# Substitutions in a nanobody designed against a HutD family protein

The target was a HutD family protein from Cohaesibacter.

Target sequence: MREGAQSASAWHSEELSMKLLSAAGHRCMPWKNGKGETVEIAISPEGAALSEFDWRLSMASVTEPGPFSPFPGIARVLAIVSGGGLQLILSGREVRVERHGQAIAFSGTEMVTSVPFEGPVRDLNLMVREDRYLAAIERLSGEYEQTLAVAEGITFIVALSSCHVTDENTVYRLDPLDALRLDPGDPQVRLDGSGGRYEILVARIIETSSPMAGLPETN

Starting nanobody, numbered sequentially along the chain: QLQLVESGGGLVQAGGSLRLSCTASGFSMGMGWFRQGPGKEREFVASISGFSGTTYYADSVKGRFTISRDNAKNTLYLQMNSLKSEDTAVYYCAAGRTFGGGNVKSEDAYDYWGKGTRVTVSS

Co-folded model of the target and the binder:
Amino acid sequence: MREGAQSASAWHSEELSMKLLSAAGHRCMPWKNGKGETVEIAISPEGAALSEFDWRLSMASVTEPGPFSPFPGIARVLAIVSGGGLQLILSGREVRVERHGQAIAFSGTEMVTSVPFEGPVRDLNLMVREDRYLAAIERLSGEYEQTLAVAEGITFIVALSSCHVTDENTVYRLDPLDALRLDPGDPQVRLDGSGGRYEILVARIIETSSPMAGLPETN
Amino acid sequence: QLQLVESGGGLVQAGGSLRLSCTASGFSMGMGWFRQGPGKEREFVASISGFSGTTYYADSVKGRFTISRDNAKNTLYLQMNSLKSEDTAVYYCAAGRTFGGGNVKSEDAYDYWGKGTRVTVSS
């Protein structure tokens, strides 16, 4: 349905289209040191600088060993998109993150060095303000249709293979590295690979309740 | 600022059962149980995703312990069956602002910790 005079109705139709974040449209930011690149899938507030964001979902291509930049006050969740994986050194501990394994969670204040293995590696990285947001990344795969519940908060589906995501009225076709954003109140969706196996990463972001933001206590 | 309060610990005979509870002051993306036995380092027991409900267990407790979560009450449970003397420990509830299944056994994946509840399994 289109509302009258309505860029807003066209926006509502295009909001459904704009929930699909095609891989070609992701903002690409090569690293200054030449050792990789970052592709920004989404950031809040839109257009925020890396020192000022509330949360950020990105993919990084890692071709050589090296450190991650620290992000004080930021919580991170990282999963492998392609390549063999990353051997991470987190404040002296070794953690291995593999292509078919689940994400790992760590503090942005950790001293992190990564060593890619089995080819060039791409990872999915979710960063959130640790005092205001909760975050998770979970890997999901299947051969048959399955339902993904959309609870409170923002959900990003990041395709690792071609798949369809269907809500009540719309079928979204995702190719590898496309993302789909679902917001609170959106209907649950069904996932399928059109008769084949599919794989996705599901990123979730939930804003926590603010502590007493200037409001008096009720007795 | 998330507060975690464990309860349900106590003395139980080997082969018996006990249910631990942990009430959280708010939602978290993942919660888990760790335990520290006498003279041992604290070790992972089980965890559960706050969103998907996916569960993870240490090999030593698989098949005997069941973790579950009631999101409406922000309460985490650990049903412990077929208890053994080596299950004697202080059990700690832990919660994380972030969650990934790949490092749930690491204490560093969790931001908040309860004070613990003691479980003693007698032979």

All structures and effects on binding were computed, not measured.

1. The first step made F51E and T98Y in the starting design, which served as the initial reference. Binder Phe51 lay against target Ala151 and Arg204, and binder Thr98 against target Val77. The pair was predicted to be very harmful, and the variant could not be placed reliably on the target. Replacing an aromatic ring with a charge, crowding position 98, or both could have been responsible.

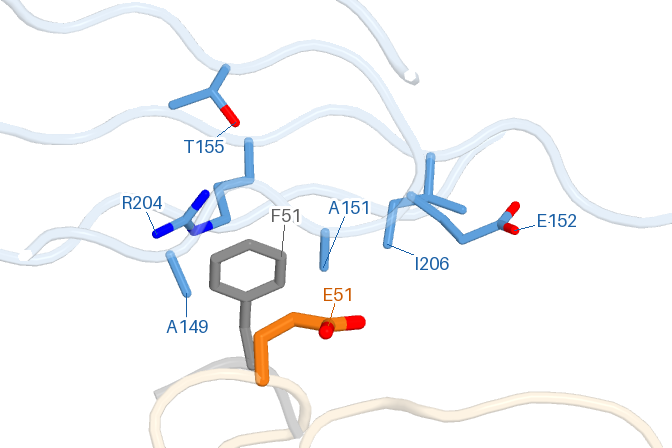
F51E laid onto the earlier pose, with the old side chain gray, the new one orange, and target residues, including Ala151, Arg204 and Ile206, blue. The close-ups each come from a single predicted structure, whose polar contacts are dashed; the description keeps to bonds found in a majority of the models.

2. The substitutions T98W and G100M changed the threonine touching target Val77 and a glycine that grazed target Val77, Ala103, Ile104, Ala105 and Ile137. The modelled interaction became much weaker. No dependable binding mode emerged, perhaps because this part of the binder loop lay too close to the target's strands to accommodate large side chains.

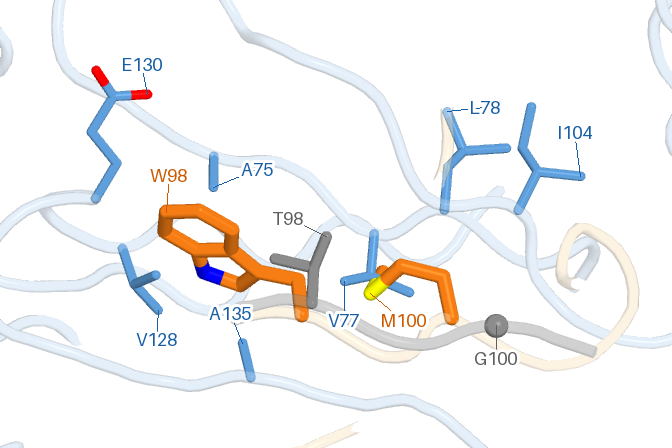
T98W and G100M laid onto the earlier pose, near target Ala75, Val77, Ile104 and Ala135.

3. Next came T54S and T98I. Binder Thr54 only brushed target Glu138, while Thr98 rested on target Val77. The pair was predicted to be harmless but no better, so the reference stayed. Ser54 remained a marginal contact, and Ile98 reached target Ala75, Ala105 and Ala135 as well as Val77. This nonpolar patch apparently had room for a branched aliphatic side chain.

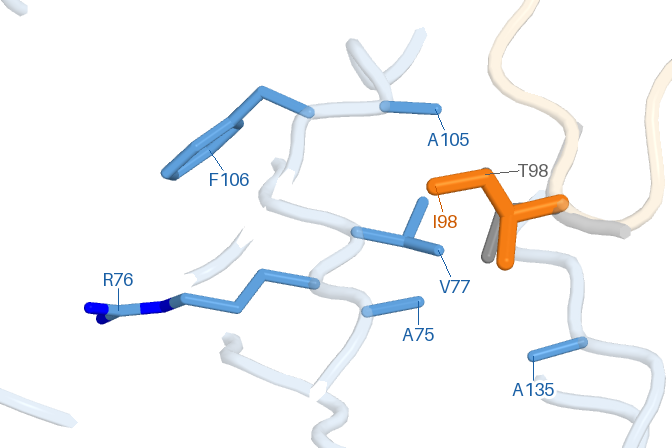
T98I among target Ala75, Val77, Ala105 and Ala135.

4. S52G and R97G removed two side chains. Binder Ser52 had hydrogen-bonded to target Glu138. Binder Arg97 had lain against target Glu130 and Leu134, bonded to the Glu130 backbone, and paired its own backbone with that of target Ala135. The variant was expected to be a far weaker binder. Its placement was uncertain, but lost side-chain bonds and the flexibility of glycine were both plausible causes.

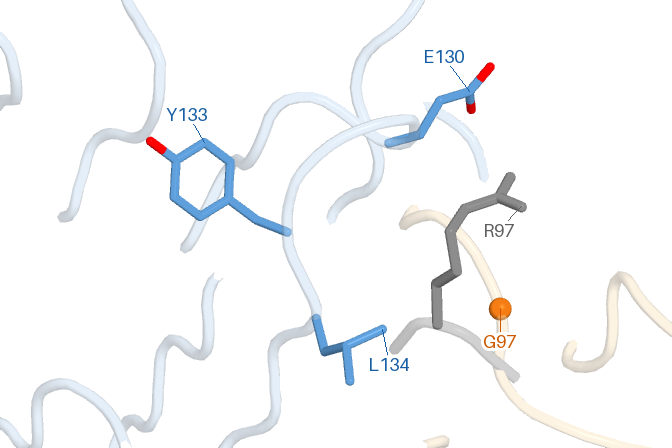
R97G laid onto the earlier pose, beside target Glu130, Tyr133 and Leu134.

5. This step combined R97I with N103D. Binder Arg97 engaged target Glu130, Leu134 and Ala135, while Asn103 touched target Ile104 and hydrogen-bonded to the backbone of target Ala105. The substitutions were predicted to impair binding severely. In a shifted pose, Ile97 kept the Leu134 and Ala135 contacts, Asp103 stayed on Ile104 and formed a salt bridge with target Arg93, and binder Gly100 gained a backbone bond to target Ala103. These gains seemingly could not replace the bonds to the Glu130 and Ala105 backbones.

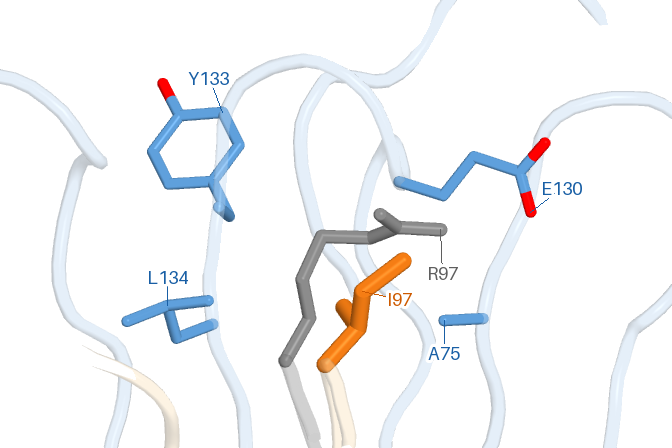
R97I beside target Ala75, Glu130, Tyr133 and Leu134.

6. F99N and G101F altered two binder residues that made backbone-to-backbone hydrogen bonds, Phe99 with target Ala135 and Ile137, and Gly101 with target Ala103. The modelled interaction weakened sharply, leaving no trustworthy pose. Backbone bonds need no particular side chain, but side chains influence a loop's shape, so either substitution might have disturbed the pairing.

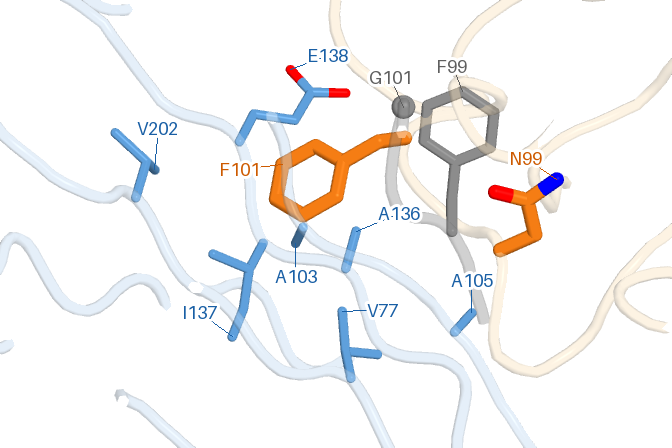
F99N and G101F laid onto the earlier pose, near target Val77, Ala103, Ile137 and Glu138.

7. With S52R and G101N, the residues replaced were the serine bonded to target Glu138 and the glycine paired with target Ala103. The combination was predicted to be strongly harmful. Although arginine can form a salt bridge with glutamate, no reliable complex was obtained. The arginine may have been too long, or the loop may have needed glycine at position 101.

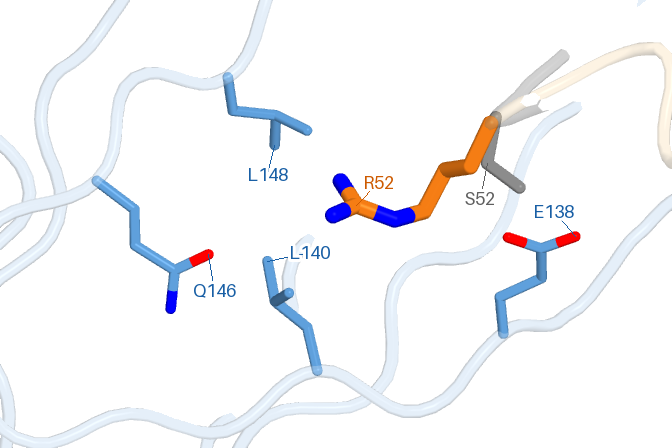
S52R near target Glu138, Leu140, Gln146 and Leu148.

8. F99L and G100S changed the phenylalanine paired with target Ala135 and Ile137 and the adjacent glycine, which skimmed the surface around target Ala103. A much weaker binder was expected, and its contacts could not be assigned with confidence. Both substitutions were fairly modest, suggesting that at least one of these positions had strict requirements of shape.

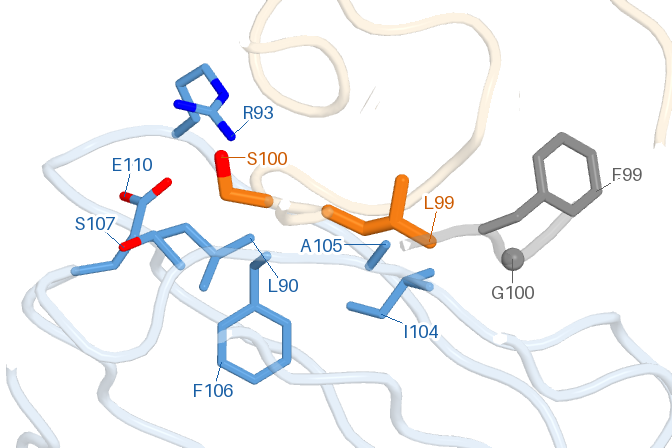
F99L and G100S laid onto the earlier pose, with target Arg93, Ile104, Ala105 and Phe106.

9. The next substitutions were G102L and D111N. Binder Gly102 shared a backbone bond with target Ala103, whereas binder Asp111 had no lasting contact. The pair was predicted to improve binding, and the variant became the reference. Leu102 kept the bond and settled against target Val95, Val97 and Ile104, while Asn111 remained out of contact. Within the binder, Gly100 took over Gly101's bond to target Ala103, Phe99 gained contact with target Glu138, and Asp108 lost its packing against target Arg93. Covering a hydrophobic patch with leucine was the likeliest explanation, although neither substitution was tested alone.

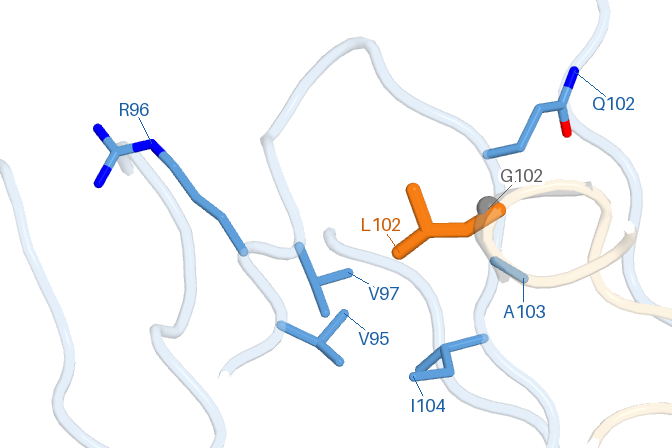
G102L with target Val95, Val97, Ala103 and Ile104.

10. F27L and G100Q were made in this new reference, where binder Phe27 rested on target Leu134 and Ile206 and Gly100 bonded to target Ala103. They were predicted to impair binding greatly, and no convincing arrangement was found. Leucine may have covered the nonpolar surface less well, but the result also matched the earlier steps that gave position 100 a side chain.

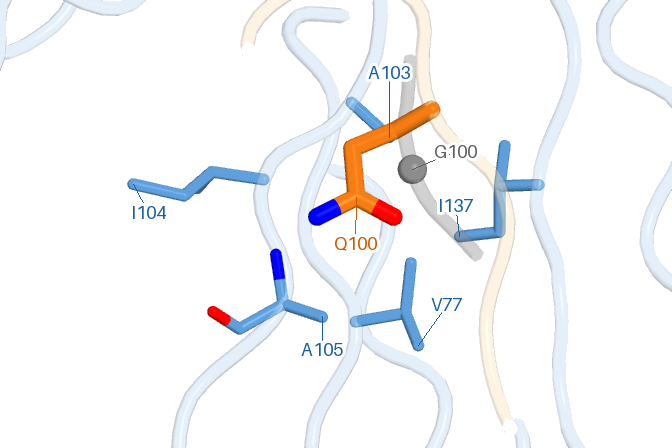
G100Q among target Val77, Ala103, Ile104, Ala105 and Ile137.

11. T54S was tried again, now with A109I. Binder Thr54 lay just within reach of target Glu138, and binder Ala109 made no persistent contact. The modelled interaction grew stronger, and both substitutions were carried forward. Ser54 only grazed Glu138, Ile109 lightly touched target Ala105, and binder Phe51 lost a contact with target Ala136. These contacts did not explain the gain.

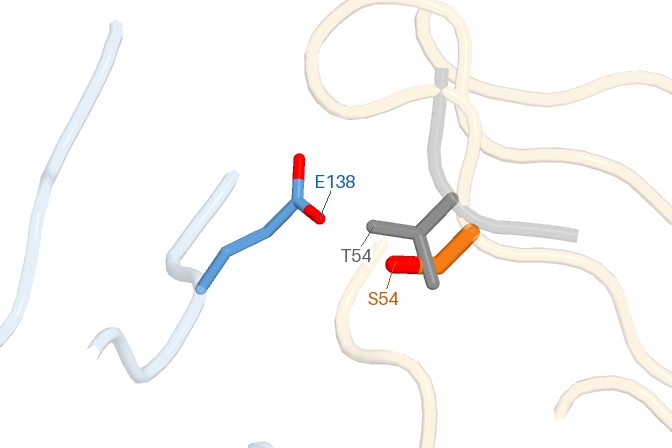
T54S beside target Glu138.

12. M29A and S49N replaced a methionine spread across target Leu134, Ala135, Ala136, Arg204 and Ile206, and a serine hydrogen-bonded to target Glu138. The pair was predicted to be helpful and joined the reference. Ala29 merely brushed Leu134 and Ala135, as Asn49 did Glu138, and binder Arg97 lost a bond to the backbone of target Tyr133. However, binder Phe51 regained its contact with Ala136, and binder Ser54 now bonded to Glu138. The substitutions may have acted indirectly, by letting their neighbours fit better.

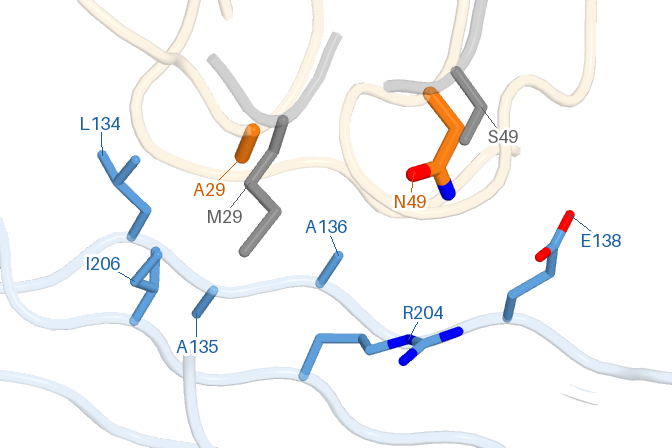
M29A and S49N with target Leu134, Ala136, Glu138, Arg204 and Ile206.

13. Y56Q and G100W followed. Binder Tyr56 made glancing contact with target Gln102 and Glu138, and Gly100 held its backbone bond to target Ala103. The variant was expected to bind far more weakly and had no well-defined position on the target. Tryptophan probably could not fit where glycine had been, though Y56Q may have contributed.

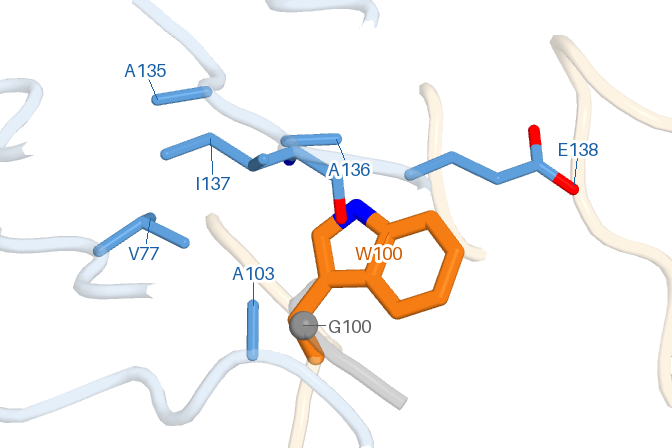
G100W near target Val77, Ala103, Ala135 and Ile137.

14. T98V and L102A changed the threonine on target Val77 and the leucine covering target Val95, Val97 and Ile104. Predicted binding was essentially unchanged, and the reference was retained. Val98 added contacts with target Ala75, Ala105 and Ala135. Ala102 kept Ile104 and the bond to target Ala103 but lost both valines. Binder Phe51 gained contact with Ala135, while the backbone bonds from Phe99 to target Ile137 and from Gly100 to Ala103 disappeared. Gains and losses may have cancelled.

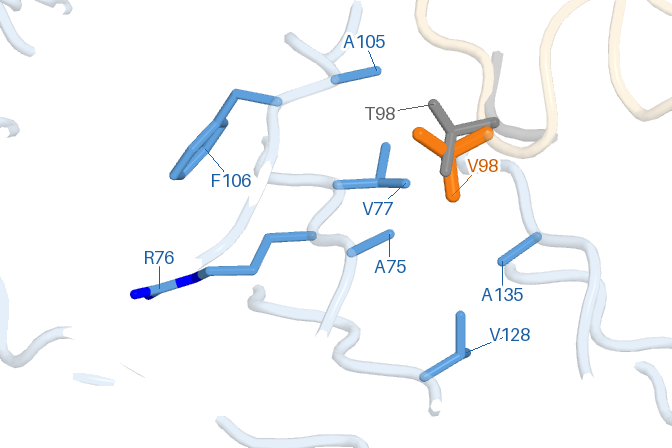
T98V among target Ala75, Val77, Ala105 and Ala135.

15. S54E and N103Y replaced the serine bonded to target Glu138 and the asparagine that touched target Ile104 and bonded to the backbone of target Ala105. The modelled interaction became far weaker. Glu54 placed a negative charge next to Glu138. Tyr103 hydrogen-bonded to target Arg93 and lay against it, Val95 and Ile104, but lost the Ala105 bond. Binder Leu102 added packing with target Gln102 and Ala103, while Ile109 lost its packing with Ala105. Charge repulsion and the missing bond, also lost in step 5, were both likely costs.

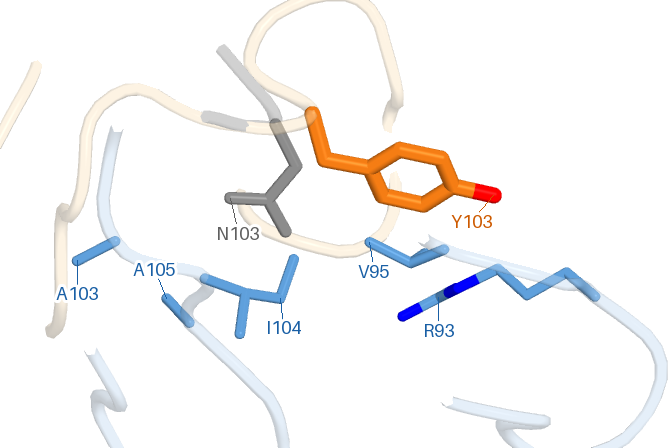
N103Y with target Arg93, Val95, Ile104 and Ala105.

16. R97K and G100W altered the arginine contacting target Glu130, Leu134 and Ala135 and the glycine paired with target Ala103. They were predicted to be highly harmful, and no credible pose resulted. Lysine preserved the charge but not arginine's hydrogen-bonding geometry. Its effect could not be judged, because crowding by Trp100 might alone have sufficed.

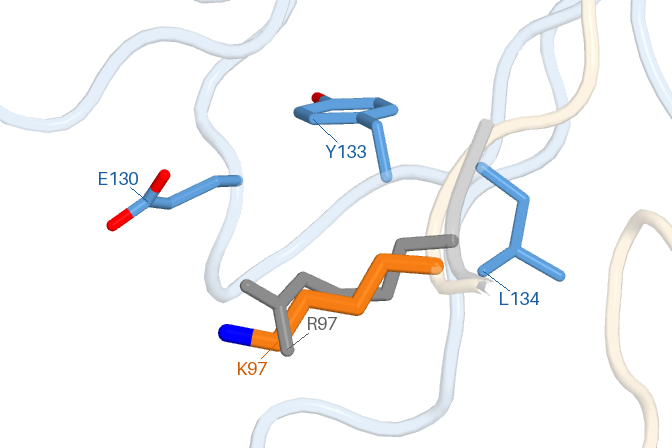
R97K laid onto the earlier pose, beside target Glu130, Tyr133 and Leu134.

The best design was the reference established in step 12, carrying M29A, S49N, T54S, G102L, A109I and D111N. It was expected to be a far stronger binder than the starting nanobody, and its interface was modelled with confidence.

Final sequence: QLQLVESGGGLVQAGGSLRLSCTASGFSAGMGWFRQGPGKEREFVASINGFSGSTYYADSVKGRFTISRDNAKNTLYLQMNSLKSEDTAVYYCAAGRTFGGLNVKSEDIYNYWGKGTRVTVSS

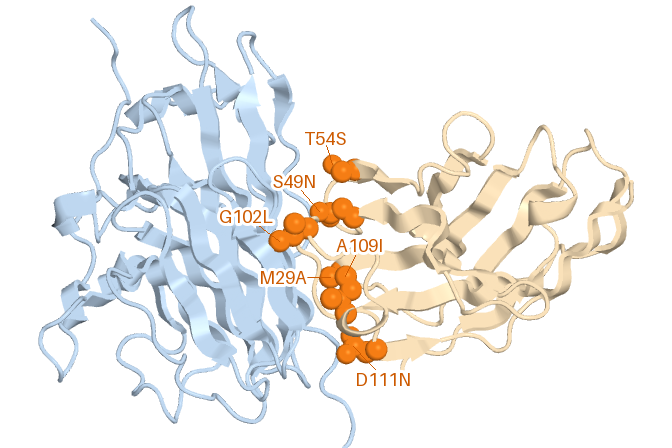
The final complex, with the target pale blue, the binder pale orange, and side chains that differ from the start as orange spheres.

Against this target, the predictions favored a binder loop that paired with the backbone of the target's strands: Arg97 and Phe99 with target Ala135, Phe99 with target Ile137, and Gly100 and Leu102 with target Ala103. Arginine at 97 and asparagine at 103 added bonds to the backbones of target Glu130 and Ala105. Nonpolar side chains covered the surrounding surface, with Leu102 on target Val95, Val97 and Ile104, Ile109 on target Ala105, and the rings of Phe27 and Phe51 around target Ile206. Small hydroxyl side chains at binder positions 52 and 54 suited target Glu138, and binder Asp108 formed a salt bridge with target Arg93 despite lying near target Glu110. Position 98 accepted threonine, valine or isoleucine, and position 29 did not need bulk.

Because substitutions came in pairs, individual effects remained inferences. With that caution, the predictions argued most consistently against any side chain at binder position 100. They also disfavored aromatic residues at 98, a negative charge beside target Glu138, and replacement of binder Ser52, Arg97, Phe99, Gly101 or Asn103.